Fitting a Minibinder to a Manganese Transport Regulator

A tyrosine stands out among the leucines and phenylalanines on one helical face of the manganese transport regulator from Clostridia. That face was the site for a 63-residue minibinder. The structures and binding effects described here came from computational prediction, not from measurement.

Target sequence: MSQEGKPDFYTQKGYQMRSQHALTGAMEDYLEMICRQAEADGCARIGLLAEGLNVRPSSASKMVYQLRTLGLVAFEKYGLIQPTEKGWSVGRWLLHRHEVLHRFFCMLNGSTDELELVEQVEHYLNEGTVRNLEALLERLEHGEG

Starting binder: SRLARMTDDELRAWARENAGVDLSDEEFAIFRMLVEAYGRHGSEETAEELALRFLEFIRRNNQ

In silico complex, binder last:
Amino acid sequence: MSQEGKPDFYTQKGYQMRSQHALTGAMEDYLEMICRQAEADGCARIGLLAEGLNVRPSSASKMVYQLRTLGLVAFEKYGLIQPTEKGWSVGRWLLHRHEVLHRFFCMLNGSTDELELVEQVEHYLNEGTVRNLEALLERLEHGEG
Amino acid sequence: SRLARMTDDELRAWARENAGVDLSDEEFAIFRMLVEAYGRHGSEETAEELALRFLEFIRRNNQ
């Protein structure tokens, strides 16, 4: 039943009545960054999100409100942002996916930085594919012994 | 890109013909996603180059 990755009326961006993780790629990028900042600093801030994602603060603010509407983040005092429990669940998955892909592309290309490729493709990988890729990486890293 | 438009059977055949690799279902899932992602963002040459690099990587590690 691999309906995807792609075209048709069903896209990663579309209505996800059929998928529990129906975030647009932009929403995933924001949630991922929010979780990174919250892990590092205890919270995220609009200004740091805008800087980290290279967008205007007004665009970041708008997107954060959308994520709040989806129940993924909450506002605290002074404009600070925290992932909700649901936000952490999704965001830790996104962080894991990002790391697995980055390790893979670095190994494939013999490089230390493949962030651009990861960002271009990560939104299209489902959980099963990420698990397969992780298993492949573990085999290769432990098989070099 | 051309690879991204292939059916699963065609893409598996392409892998055999161009790299001598029969992909497991798990490997094919990864390959399919790479082909589709690169086909959206790269030139046709870049997409095929990366596809062959992945297949060569799999081939070497299946020994």

The binder met the target through its second and third helices. Each step below mutated the baseline, meaning the best design up to that point, and was judged against it.

Step 1. The binder received leucine in place of both Gly42, a loop residue with no steady target contact, and Asn61, which touched target Leu140 from helix 3. The variant was predicted to bind better and became the baseline. Leu42 reached target Leu117, while Leu61 met Leu136, Arg139 and Leu140. Extra hydrophobic packing probably helped, though the two mutations were not separated.

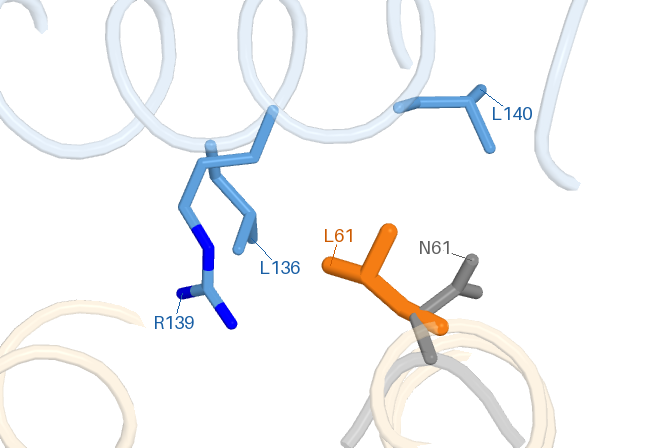
Leucine (new, orange) in place of Asn61 (old, gray), with target Leu136, Arg139 and Leu140 in blue. These views use one predicted model apiece and draw its polar contacts as dashes; the text counts only contacts that most of the models share.

Step 2. Helix 3 took methionine in place of Arg53 and leucine in place of Phe54. The arginine had touched target Leu108 and hydrogen-bonded to Asn109; the phenylalanine had rested on Phe104. The computed effect on binding was a large reduction. No reliable bound arrangement emerged, so the lost hydrogen bond and aromatic packing were only possible causes.

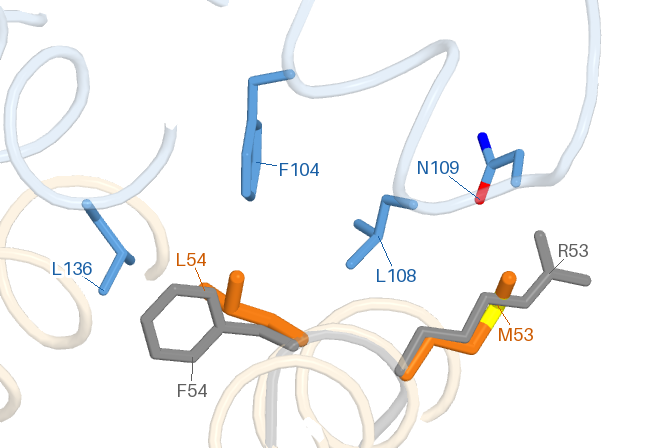
Methionine and leucine in place of Arg53 and Phe54, overlaid on the earlier pose beside target Phe104, Leu108 and Asn109.

Step 3. Valine went in place of Ile58, which leaned on target Leu136 from helix 3. This yielded a binder expected to grip less firmly. One carbon shorter, valine made no steady contact, suggesting that isoleucine's reach mattered.

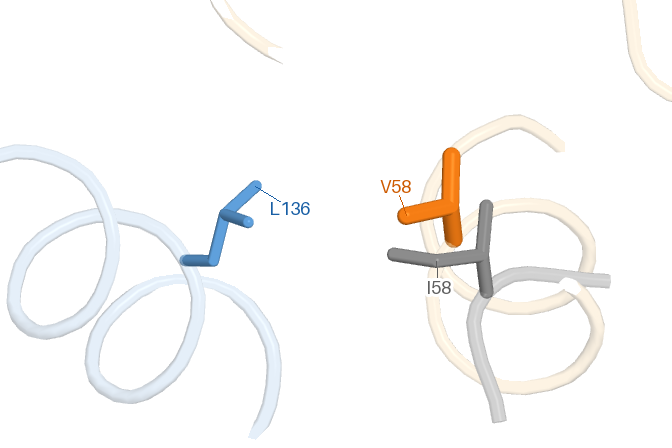
Valine in place of Ile58, beside target Leu136.

Step 4. Helix 2 received tyrosine in place of both Ile30, which nestled against target Asn132, Leu133 and Leu136, and Arg40, which lay on Tyr124. Predicted binding was far worse, and the binder could not be placed with confidence. A ring may have crowded position 30, but either mutation could have been responsible.

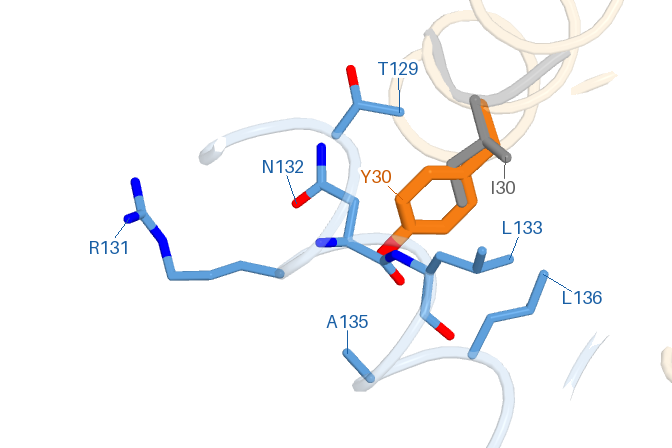
Tyrosine in place of Ile30, overlaid on the earlier pose near target Asn132, Leu133 and Leu136.

Step 5. Asparagine went in place of Leu42, the loop's contact with target Leu117. The effect was a steep drop in modelled binding. Asn42 only grazed target Gln120, and the binder's Met33 and His41 lost their contacts with target Thr129 and Tyr124, respectively. Asparagine is similar in size to leucine but polar, so this spot appeared to favor a hydrophobic side chain.

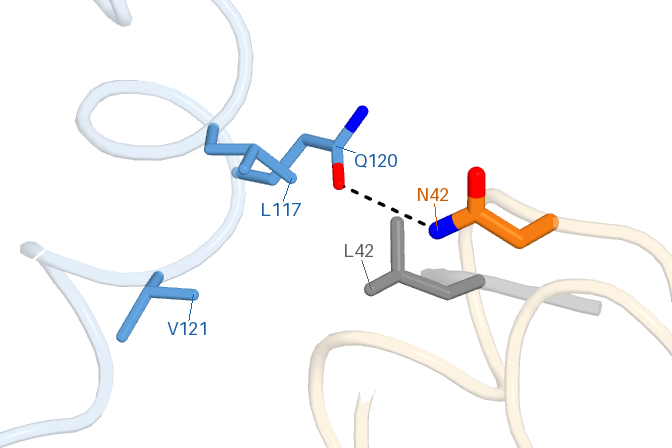
Asparagine in place of Leu42, with target Leu117, Gln120 and Val121.

Step 6. Tyrosine went in place of both Ala37, tucked against target Val121 and Tyr124 from helix 2, and the terminal Gln63, which had no steady contact. The predicted grip was much weaker. The bound geometry was uncertain, but a large ring plausibly could not fit alanine's space.

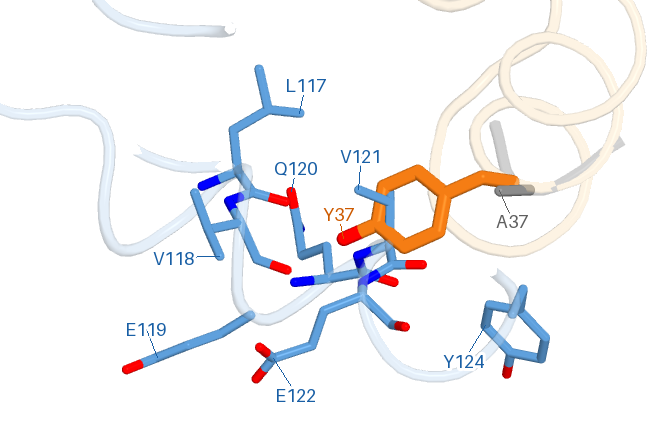
Tyrosine in place of Ala37, overlaid on the earlier pose near target Gln120, Val121 and Tyr124.

Step 7. Helix 2 took valine in place of Arg40, which rested on target Tyr124. This variant was predicted to bind far better and became the baseline. Val40 kept that contact, while the binder's Ala37 shifted from target Tyr124 to Leu125. A compact, nonpolar group may have suited the ring, though these small changes hardly explained so large a gain.

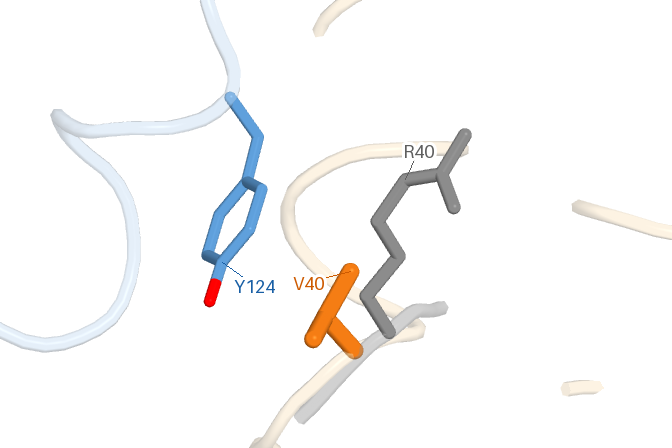
Valine in place of Arg40, beside target Tyr124.

Step 8. Phenylalanine went in place of Leu34, which touched target Phe104, Leu125 and Leu133 from helix 2, and proline in place of Leu42, which touched Leu117 and Gln120. The computed effect was a severe loss of binding, with no dependable placement. Crowding at position 34 or a constrained loop backbone could have been the cause.

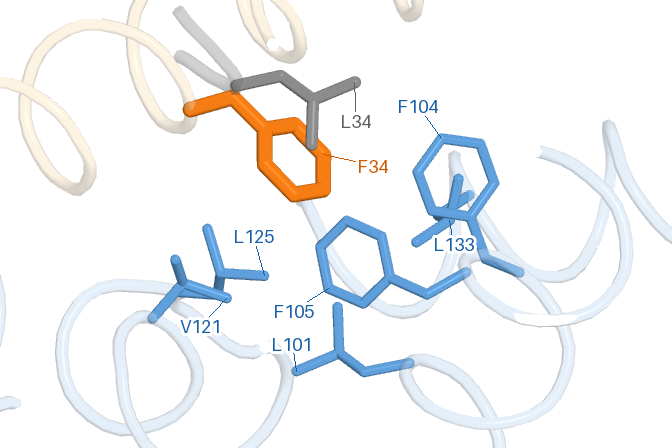
Phenylalanine in place of Leu34, among target Phe104, Phe105, Leu125 and Leu133.

Step 9. Helix 2 received glycine in place of Met33, which lay against target Leu125 and Thr129, and arginine in place of Val40, the partner of target Tyr124. The resulting binder was expected to grip more firmly and became the baseline. Gly33 only brushed methionine's former partners, Arg40 lay on Tyr124, and the binder's Ala37 and Leu42 gained contacts with target Tyr124 and Val121, respectively. With arginine restored, only Gly33 distinguished this design from the step 1 baseline, so removing bulk perhaps let the helix settle better. Glycine was never paired with Val40.

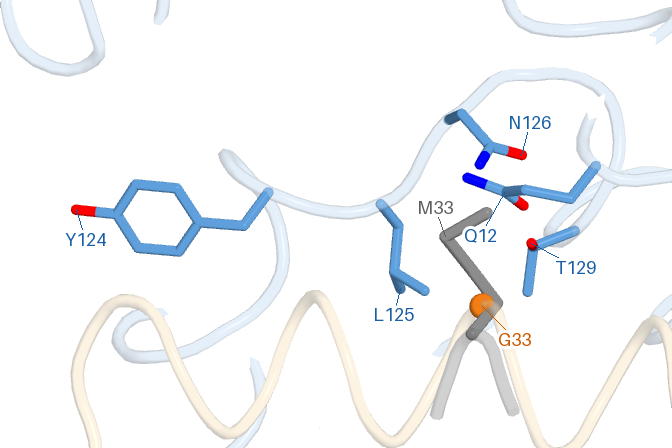
Glycine in place of Met33, near target Tyr124, Leu125 and Thr129.

Step 10. Tyrosine went in place of Ala37, now against target Tyr124 and Leu125, and asparagine in place of Arg53, the partner of target Leu108 and Asn109. Modelled binding was far worse, with no trustworthy arrangement of the complex. This echoed steps 2 and 6, although neither position was ever mutated alone.

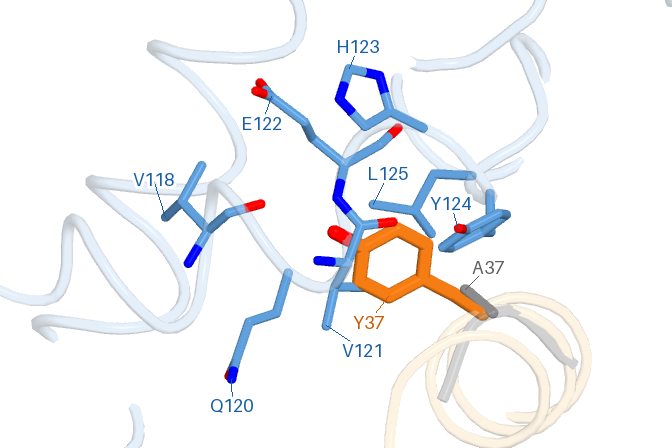
Tyrosine in place of Ala37, overlaid on the earlier pose beside target Val121, Tyr124 and Leu125.

Step 11. Proline went in place of Arg2, in a loop at the binder's start with no lasting target contact. The predicted effect on binding was neutral, and the baseline stood. Proline made no steady contact either, which probably explained the indifference.

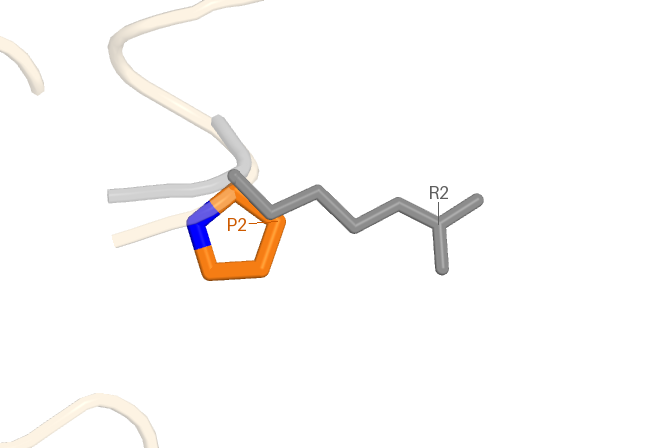
Proline in place of Arg2, with no target residue near enough to show.

Step 12. The binder took leucine in place of His41, which touched target Gln120 from helix 2, and tyrosine in place of Leu50, which touched Leu117 from helix 3. The modelled grip loosened. Leu41 reached target Gln120, Val121 and Tyr124, and Tyr50 kept Leu117, but the binder's Tyr38 and Leu42 both lost target Val121. The new packing may have come at their expense.

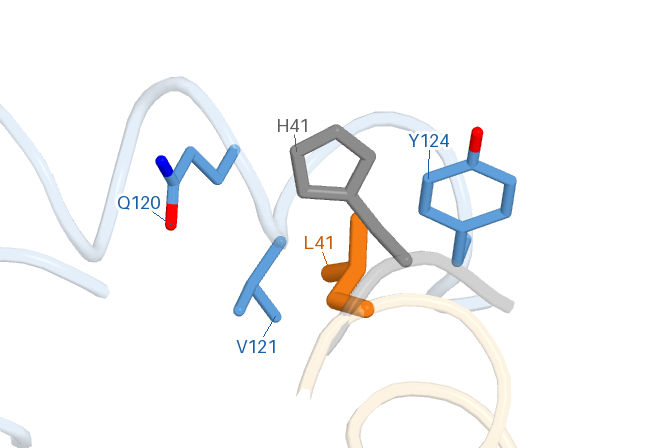
Leucine in place of His41, with target Gln120, Val121 and Tyr124.

Step 13. Glycine went in place of Tyr38, which pressed on target Phe105 and Val121 from helix 2. The variant was predicted to bind far worse. Glycine held neither contact, and removing the ring likely left a gap over this hydrophobic patch.

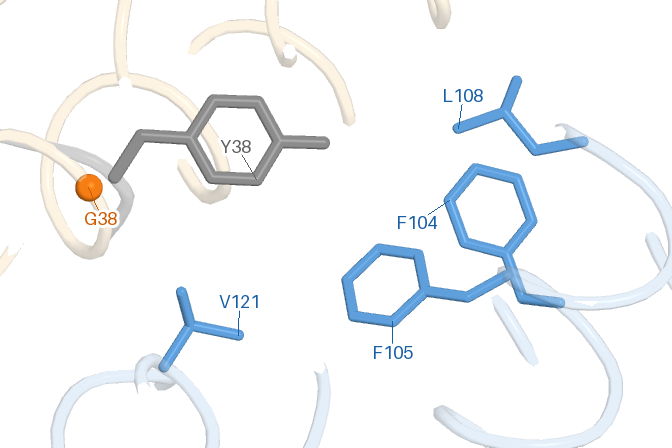
Glycine in place of Tyr38, near target Phe104, Phe105, Leu108 and Val121.

Step 14. Valine went in place of Ile30, which met target Asn132, Leu133 and Leu136, and glycine in place of Leu34, which met Phe104. The effect on computed binding was a large reduction. The binder's position was unresolved, but trimming both side chains presumably removed too much nonpolar surface.

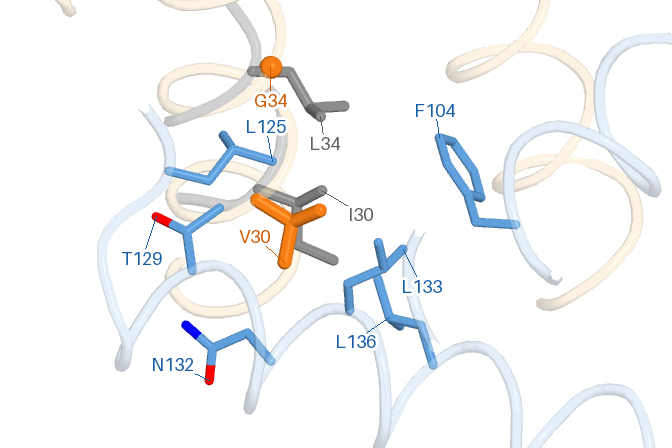
Valine and glycine in place of Ile30 and Leu34, with target Phe104, Asn132, Leu133 and Leu136.

Step 15. Helix 2 received tryptophan in place of Glu26, which formed a salt bridge with target Arg139, and asparagine in place of Glu36, which had no steady partner. The binder was expected to grip about as firmly, so neither mutation was kept. Trp26 hydrogen-bonded to target Asn132 and lay against Leu136 and Arg139, while Asn36 stayed unengaged. These gains may simply have offset the lost salt bridge and some lost packing elsewhere.

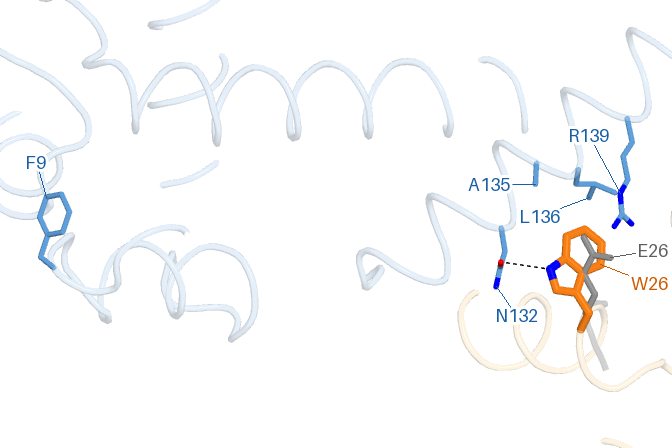
Tryptophan in place of Glu26, beside target Asn132, Leu136 and Arg139.

Step 16. Isoleucine went in place of Tyr38, the partner of target Phe105 and Val121, and glutamine in place of Leu61, which touched Leu140. Predicted binding was much worse. Gln61 kept its contact, but Ile38 only skimmed target Val121. Given step 13, the missing ring seemed the likelier cause.

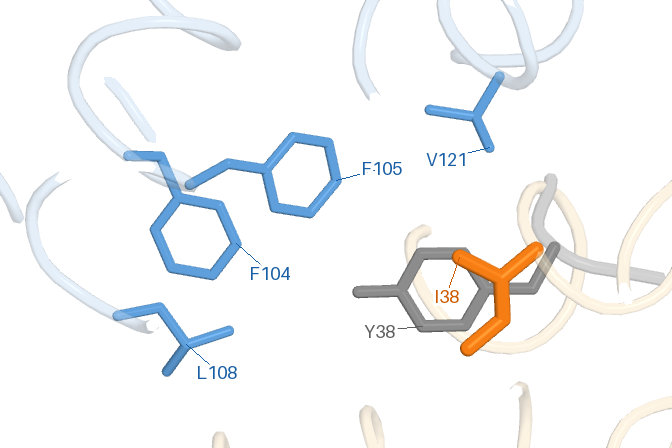
Isoleucine in place of Tyr38, near target Phe105 and Val121.

Step 17. Helix 2 took phenylalanine in place of Asp25, which lacked a steady contact, and histidine in place of Ala29, which grazed target Thr129 and Asn132. The computed effect was roughly neutral, leaving the baseline unchanged. Phe25 found no partner, while His29 touched target Gly128 and Thr129 and hydrogen-bonded to Asn132. The binder's Tyr38 lost target Val121, perhaps cancelling any benefit.

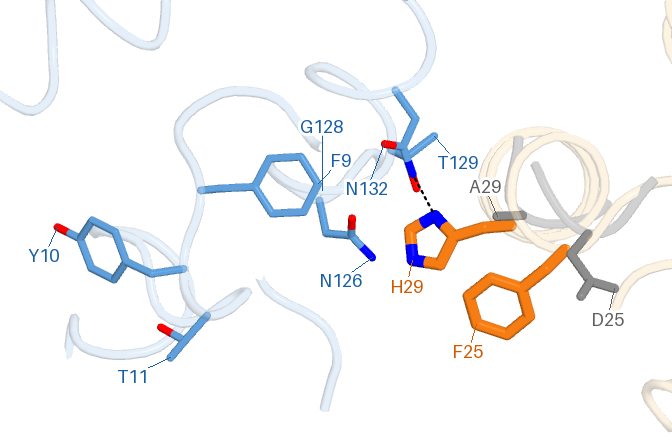
Histidine and phenylalanine in place of Ala29 and Asp25, with target Gly128, Thr129 and Asn132.

Step 18. Arginine went in place of His41, which rested on target Gln120. The predicted grip was about as firm as before, and the mutation was not retained. Arg41 kept that contact and added target Tyr124, but the binder's Tyr38 lost Val121, in what looked like an even trade.

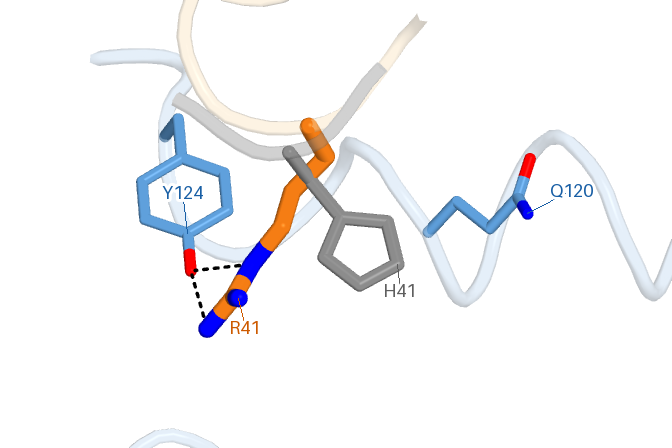
Arginine in place of His41, beside target Gln120 and Tyr124.

The best design was the one from step 9, carrying glycine in place of Met33 and leucine in place of both Gly42 and Asn61. It was predicted to bind far better than the start, with a confidently modelled interface.

Final binder: SRLARMTDDELRAWARENAGVDLSDEEFAIFRGLVEAYGRHLSEETAEELALRFLEFIRRLNQ

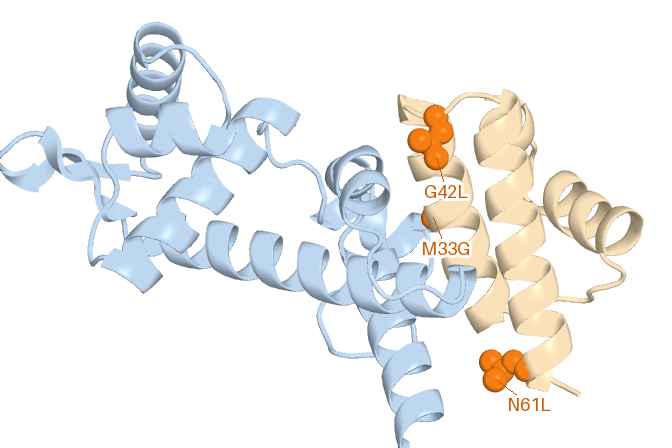
The final complex, with the target pale blue, the binder pale orange and side chains that differ from the start as orange spheres.

For this target, the predictions favored a largely hydrophobic binder face. On helix 2, that meant aliphatic Ile30 and Leu34 against target Leu133, Leu136 and Phe104, and aromatic Tyr38 over target Phe105 and Val121. The loop did best with leucine at position 42, facing target Leu117. Helix 3 supplied nonpolar Leu50, Phe54, Phe57 and Leu61, plus a hydrogen bond from Arg53 to target Asn109, and it preferred isoleucine to valine at position 58.

Near target Tyr124 and Leu125, the predictions leaned toward small binder residues: glycine at 33, probably alanine at 37, and valine over arginine at 40, at least alongside Met33. They argued against removing the ring at 38 or putting a polar residue at 42 and, on the weaker evidence of paired mutations, against large rings at 30, 34 or 37. Extra contacts at 26, 29 and 41 brought no predicted gain when existing packing was lost along the way.